The target is the ribonuclease P protein component from Pseudomonadota.

Target sequence: MSVSHTEGAGNNGELRPAGISIGRLRKRPEFQRVAKGRRYHAPGFTVQCAPRDDNETLARFGLTITRKVGTAVERNRIRRRLRAVLATSSDIPSKPGHDYVLVARREALYLPFPELIRDMQTAISGVGGKSRRKTPDKNPE

Starting binder sequence: QEQYEKAKEEYSEEYYNMLRAEFWKYMKEHDYGLSREQQNQLLDKFLSAVKEDGEPLSKEDIEDFIQDVAEDFIDELKKQQQ

Co-folded model of the target and the binder:
Amino acid sequence: MSVSHTEGAGNNGELRPAGISIGRLRKRPEFQRVAKGRRYHAPGFTVQCAPRDDNETLARFGLTITRKVGTAVERNRIRRRLRAVLATSSDIPSKPGHDYVLVARREALYLPFPELIRDMQTAISGVGGKSRRKTPDKNPE
Amino acid sequence: QEQYEKAKEEYSEEYYNMLRAEFWKYMKEHDYGLSREQQNQLLDKFLSAVKEDGEPLSKEDIEDFIQDVAEDFIDELKKQQQ
Repeated sequence: MSVSHTEGAGNNGELRPAGISIGRLRKRPEFQRVAKGRRYHAPGFTVQCAPRDDNETLARFGLTITRKVGTAVERNRIRRRLRAVLATSSDIPSKPGHDYVLVARREALYLPFPELIRDMQTAISGVGGKSRRKTPDKNPE
Repeated sequence: QEQYEKAKEEYSEEYYNMLRAEFWKYMKEHDYGLSREQQNQLLDKFLSAVKEDGEPLSKEDIEDFIQDVAEDFIDELKKQQQ
């Protein structure tokens, strides 16, 4: 007599999105490629977005925080806050196989955390959603 | 949270030894053209920045923080050459 509770333990469903649900950009050429893509401006950061051609589904995120934004300590605090925003948002509206870069502004240091979360979700959705209207037949190229 | 605070306090020396190890690993993988003396100065600046920040760094944040401090250090060196 066995009560099988193996796979699919629904009680732990919300634990699944952790650490492996998003990837990380690391190399400068990857950032440069994404910078040529679409963008969406939010108060604390600008989101840049571009598709990849590697046939992988994992969405990847990078952060760019220039030296003009603040000291290394302040930039690290902004990075920590923005990474927490990504980690706290269980339903990031990212597209599969796309790279995203958040280009931080100093305002990310002091904007309320709930606003950063809301702004990030809006920007990710907006930067991806606008690209859906392309009609290739209208363009003679 | 309590585990977090306890680990931070109990392993402070171990934490900083790990940071030094990650720093030298990073410097081995990224050539900034620094002398050993300059690399030691950079390590001191990195550890000072960690203390100023005051929060434990995740592994993901360590490399980025080293990079930020290193780039500031390099810019400062370049200004001294002008």

All structures and outcomes described here are computed predictions, and none has been measured.

Trial 1. What does E52L/D64E/F65T do to the starting binder?

Prediction: Binding is greatly reduced, and the complex cannot be modelled with confidence. In the starting design, which remains the incumbent, Glu52 in helix 2 rests against target Val73. In helix 3, Asp64 forms salt bridges with target Arg24, Arg79 and Arg83, while Phe65 covers target Ala72, Val73 and Asn76. Losing that broad aromatic surface may be costly, but the effects of the replacements cannot be separated.

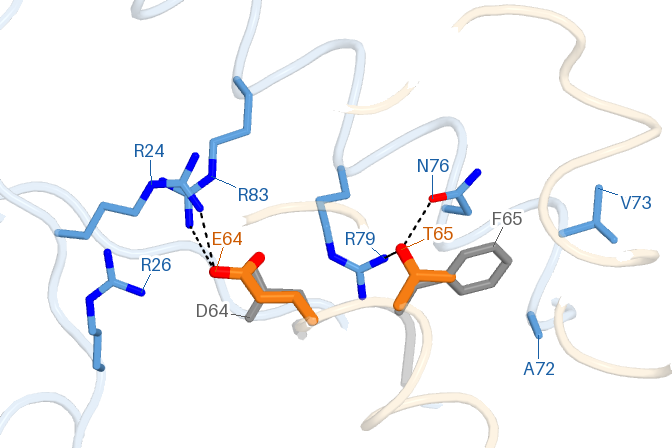
D64E/F65T near target Arg24, Val73, Asn76, Arg79 and Arg83, with old side chains gray, new ones orange and target residues blue. These views use one predicted model apiece and draw its polar contacts as dashes; the text follows the consensus of the predictions, so the two can differ.

Trial 2. How does A49I, in helix 2, compare with the incumbent?

Prediction: Affinity is much lower, with no reliable binding arrangement. Binder Ala49 only grazes target Val73. Isoleucine might seem a natural hydrophobic partner for valine, but this position may have little room for a larger side chain.

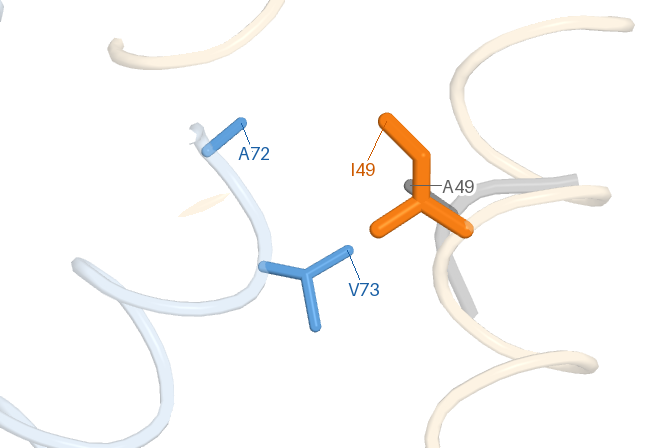
A49I laid onto the earlier design's pose, beside target Ala72 and Val73.

Trial 3. What follows from E60Q/D61V/E71F in helix 3?

Prediction: Binding is sharply reduced, and the binder's placement becomes uncertain. The incumbent's Asp61 forms a salt bridge with target Arg83, while Glu60 lies at the fringe of target Arg24 and Arg83, and Glu71 at that of target Arg67. Every replacement removes a negative charge, which probably weakens attraction to this arginine-rich surface.

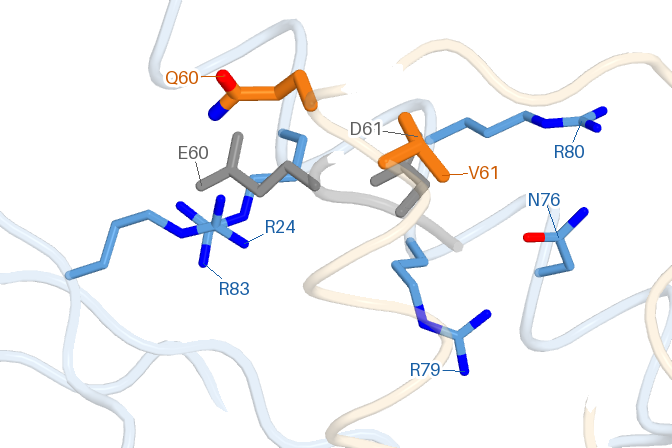
D61V and E60Q with target Arg24, Arg79, Arg80 and Arg83.

Trial 4. What happens with E71A alone?

Prediction: Binding is essentially unchanged, and the incumbent stays. Binder Ala71 brushes target Arg67 just as the glutamate does. Alanine suits a helix, and this peripheral charge appears dispensable.

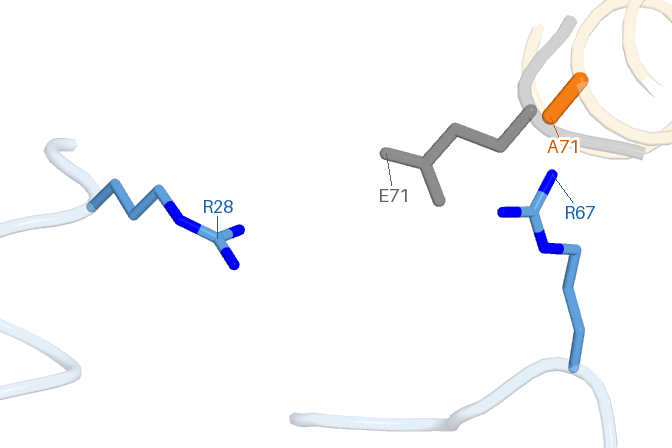
E71A with target Arg28 and Arg67.

Trial 5. How does the binder fare with E55R/E60L/D68A?

Prediction: Affinity is lower. In the loop between helices 2 and 3, Glu55 lies against target Arg80, and its replacement puts positive charge close to both that residue and target Arg77. Binder Ala68 keeps a backbone hydrogen bond with target Arg75 but lacks the aspartate's packing there and its salt bridges to target Arg75 and Arg79. Binder Leu60 stays marginal. Repulsion and lost charge pairing could both contribute.

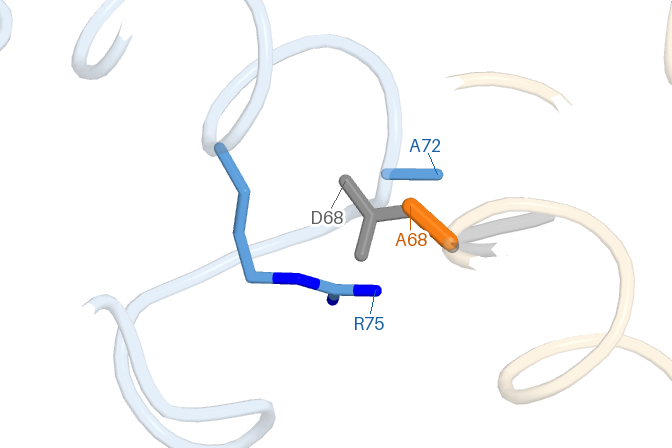
D68A near target Ala72 and Arg75, with the old binder laid onto the new pose.

Trial 6. What is the effect of D72W in helix 3?

Prediction: A large drop in affinity leaves no dependable model of the complex. Binder Asp72 sits against target Arg67 and forms a salt bridge with target Arg75. Tryptophan can stack on arginine, but it offers no negative charge, which this position seems to need.

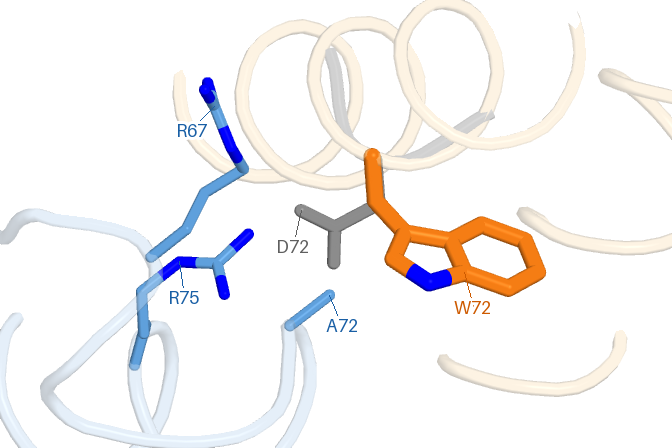
D72W laid onto the earlier design's pose, with target Arg67, Ala72 and Arg75.

Trial 7. Where does D53Q, in helix 2, leave the design?

Prediction: Binding is strongly reduced. Binder Gln53 preserves the aspartate's hydrogen bond to target Asn76, but the salt bridges to target Arg77 and Arg80 disappear. Although the side chain also grows longer, the likeliest explanation is that a neutral amide cannot stand in for a carboxylate beside these arginines.

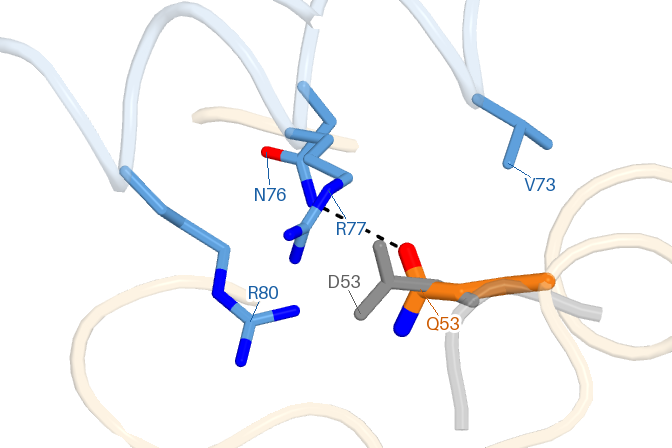
D53Q with target Val73, Asn76, Arg77 and Arg80.

Trial 8. What comes of D64S/V69A/E71P in helix 3?

Prediction: Affinity is far lower, and no trustworthy pose emerges. Serine cannot reproduce binder Asp64's salt bridges to target Arg24, Arg79 and Arg83. Binder Val69 has only slight contact with target Ala72, though shrinking it could loosen the fold. Proline at position 71 may disrupt the helix in a way that alanine does not. Any of these could be responsible.

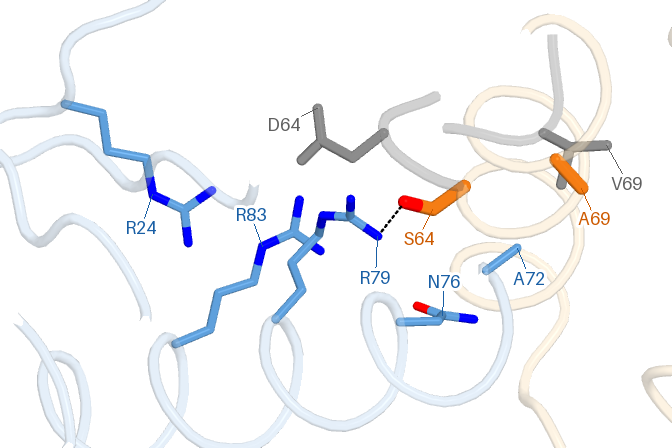
D64S and V69A with target Arg24, Ala72, Arg79 and Arg83.

Trial 9. How does E52D, which shortens an acidic side chain, affect binding?

Prediction: Binding is reduced, so the starting design is still the incumbent. Binder Asp52 makes a backbone hydrogen bond with target Arg77, and binder Asp61 now leans on target Arg80, but the packing of Glu52 against target Val73 is gone. With charge preserved, the result suggests that glutamate's extra methylene matters for reaching the valine.

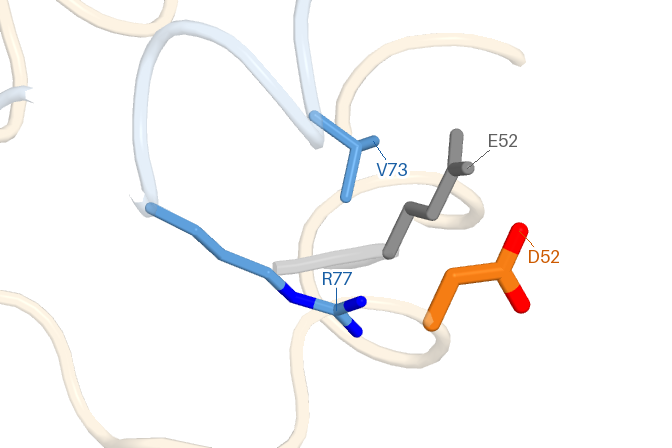
E52D beside target Val73 and Arg77.

Trial 10. What does E9G/E63R/D64E bring?

Prediction: Affinity is higher, and this variant becomes the incumbent. Neither binder position 9, in a loop, nor position 63, in helix 3, has steady target contact before or after. Binder Glu64 keeps the packing on target Arg79 and the salt bridge to target Arg83, while giving up the salt bridges to target Arg24 and Arg79. Binder Asp75 also stops packing on target Arg67. These contacts do not explain the gain, and no single replacement can be credited. Since D64E also appears in trial 1, it is evidently tolerable in at least some combinations.

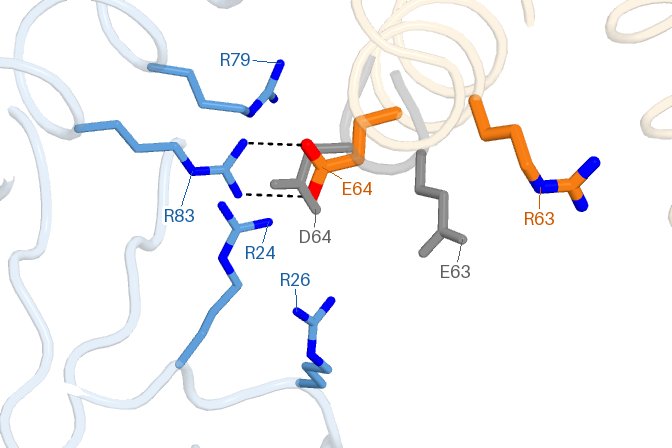
D64E and E63R with target Arg24, Arg26, Arg79 and Arg83.

Trial 11. How does F65H compare with the new incumbent?

Prediction: Binding is greatly reduced, with no convincing placement on the target. Binder Phe65 spreads over target Ala72, Val73 and Asn76, a small uncharged patch among the arginines. Histidine is also a flat ring, but it is smaller and more polar, so it probably covers that patch poorly.

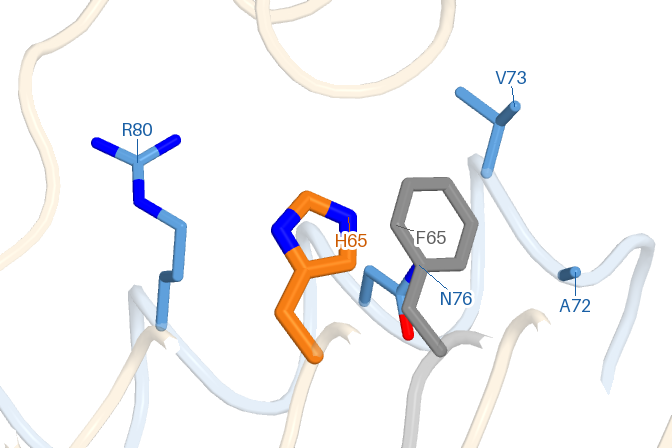
F65H with target Ala72, Val73, Asn76 and Arg80.

Trial 12. What happens when A49E adds an acid to helix 2?

Prediction: Affinity is much lower. Binder Glu49 presses on target Val73, which alanine scarcely reaches, and binder Glu71 gains a salt bridge to target Arg67. The added contacts do not account for the loss. Taken with A49I, the result suggests that size matters here, even when the charge complements the target overall.

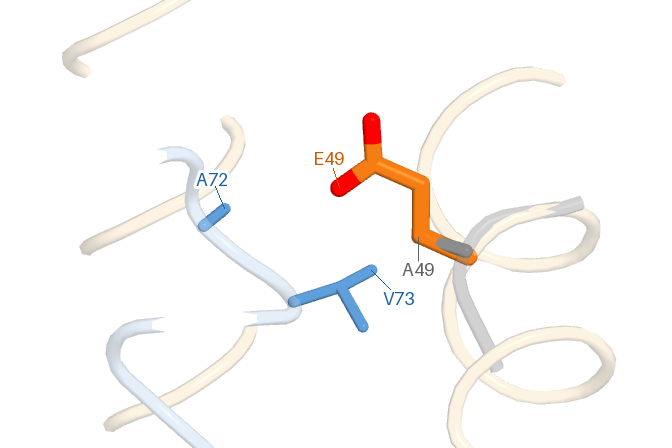
A49E beside target Ala72 and Val73.

Trial 13. What does E55I do in the loop between helices 2 and 3?

Prediction: There is a steep fall in affinity. The incumbent's Glu55 both packs against target Arg80 and forms a salt bridge with it, whereas isoleucine hardly meets it. Binder Leu57 now packs on that arginine, and binder Asp53 loses its hydrogen bond to target Asn76. Hydrophobic contact seems a poor substitute for the acid, and the disturbance appears to reach neighboring residues.

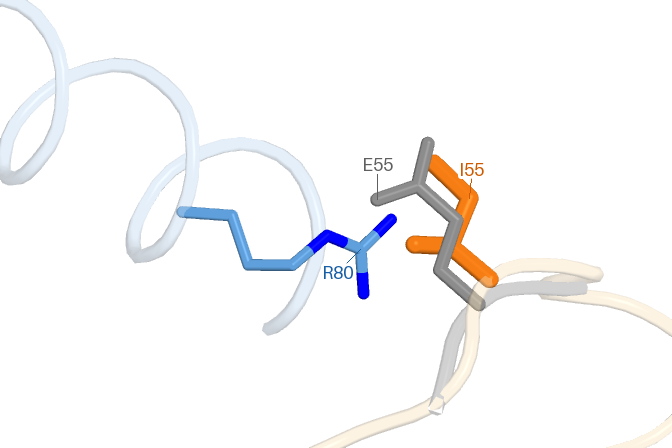
E55I next to target Arg80.

Trial 14. How does the design respond to A49M?

Prediction: Binding is reduced. Binder Met49 packs against target Val73, and binder Asp72 gains a salt bridge to target Arg67. However, binder Asp68 loses its packing on target Ala72 and its backbone hydrogen bond with target Arg75. Extra bulk may shift how helix 3 sits. Methionine's flexibility and lack of charge could explain why it costs less than isoleucine or glutamate.

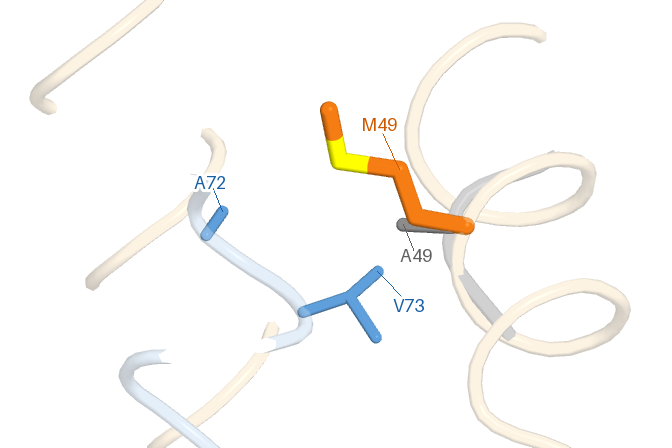
A49M near target Ala72 and Val73, with the old binder laid onto the new pose.

Trial 15. What results from L57M, in the loop before helix 3?

Prediction: Binding is improved, and L57M joins E9G/E63R/D64E in the incumbent. Binder Leu57 lightly touches target Asn76 and Arg80, while methionine grazes only Asn76. Farther along, binder Asp75 regains its packing on target Arg67. The unbranched side chain may let the loop and helix settle differently, but its direct contacts offer no clear reason for the gain.

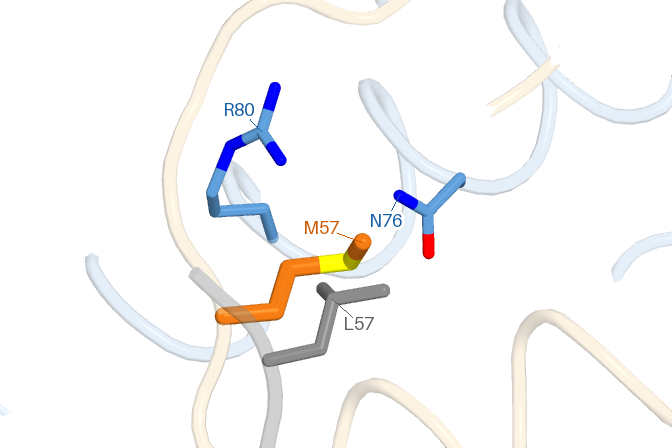
L57M with target Asn76 and Arg80.

Trial 16. What is the outcome of E55Y/E60Q/F65Y?

Prediction: Affinity is considerably lower. Binder Tyr55 still lies against target Arg80 but carries no charge. The incumbent's Glu60 forms salt bridges with target Arg24 and Arg26, whereas glutamine makes no lasting contact. Binder Tyr65 holds target Val73 and Asn76 but no longer packs on Ala72, and binder Glu52 loses a backbone hydrogen bond with target Arg77. The missing acids and the added hydroxyl at position 65 are all plausible causes.

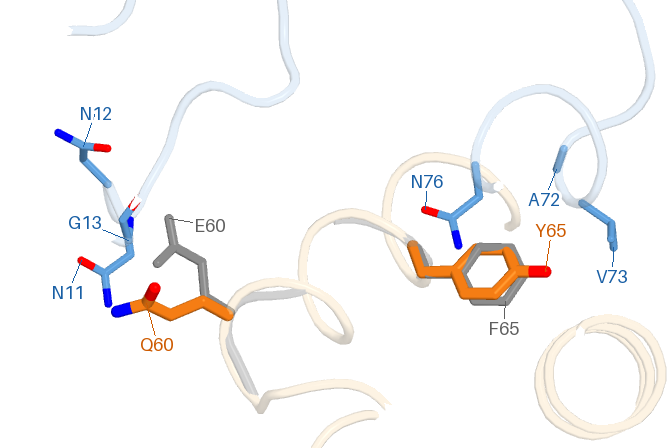
F65Y and E60Q with target residues including Ala72, Val73 and Asn76, the old binder laid onto the new pose.

Trial 17. How does D61E/E64A/D75Y, in helix 3, perform?

Prediction: Binding is heavily reduced, and the model cannot place the binder reliably. The incumbent's Asp61 only skims target Asn76, and glutamate preserves its charge. Binder Glu64, however, packs on target Arg79 and pairs with Arg83, while binder Asp75 packs and pairs with target Arg67. Removing these acids probably weakens both ends of the helix's contact surface, though neither replacement is tested alone.

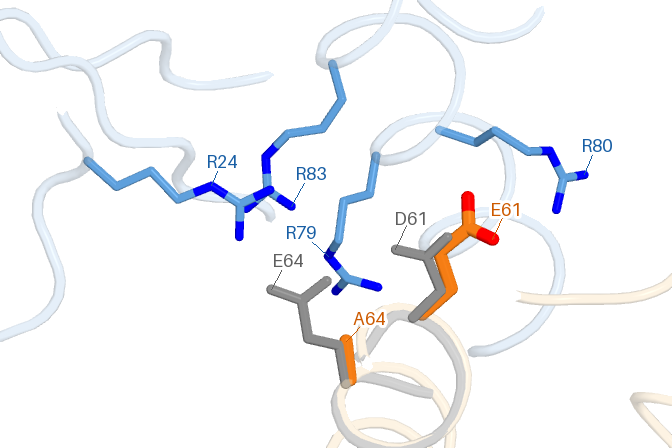
E64A and D61E laid onto the earlier design's pose, with target Arg24, Arg79, Arg80 and Arg83.

Trial 18. What difference does D72M make?

Prediction: Affinity is far lower, and the bound arrangement is uncertain. Methionine cannot form the salt bridge that binder Asp72 makes with target Arg75. Both flexible methionine and bulky tryptophan do badly here, which points to the lost carboxylate, although both are also larger than aspartate.

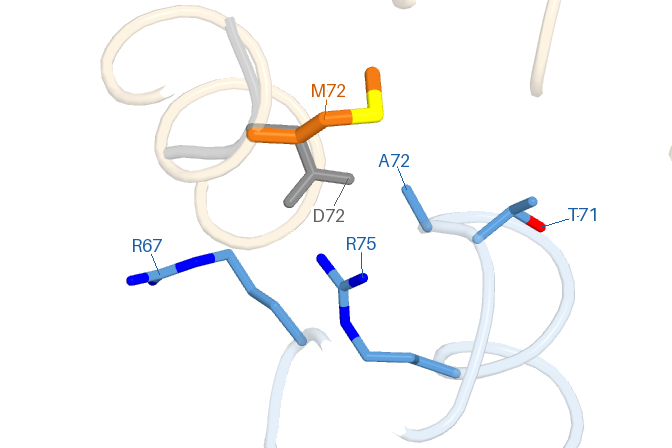
D72M laid onto the earlier design's pose, with target Arg67, Thr71, Ala72 and Arg75.

The best design overall is the incumbent from trial 15, carrying E9G/L57M/E63R/D64E. Its predicted affinity is much higher than that of the starting binder, and its interface is modelled with confidence.

Final binder sequence: QEQYEKAKGEYSEEYYNMLRAEFWKYMKEHDYGLSREQQNQLLDKFLSAVKEDGEPMSKEDIREFIQDVAEDFIDELKKQQQ

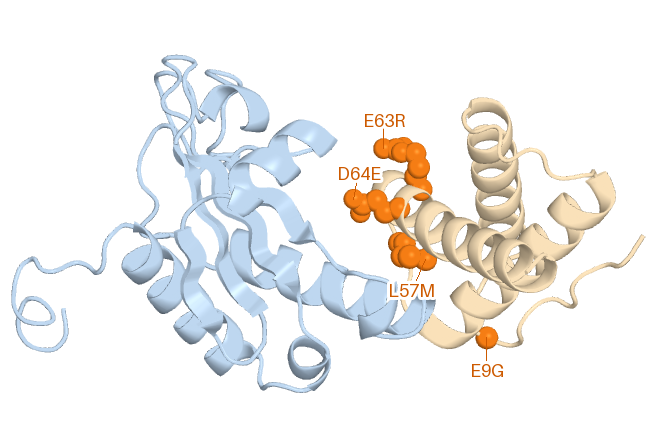
The whole final complex, with the target pale blue, the binder pale orange and side chains that differ from the start as orange spheres.

The predictions favor a binder that sets acidic side chains against the target's arginines. Single replacements give the clearest support to binder Asp53, facing target Asn76 and Arg80, Glu55, facing target Arg80, and Asp72, facing target Arg75. Helix 3 extends the pattern with Glu60 at target Arg24 and Arg26, Glu64 at target Arg79 and Arg83, Asp68 at target Arg75 and Arg79, and Asp75 at target Arg67, although these were changed only in combinations.

Around target Ala72, Val73 and Asn76, the predictions favor a close fit: phenylalanine at binder position 65, the reach of glutamate at 52, and a small alanine at 49. Methionine is preferred to leucine at 57, while the peripheral position 71 accepts alanine. They argue against neutralizing or reversing the acids that pair with arginines, making the ring at 65 more polar, or enlarging position 49 simply to add contact.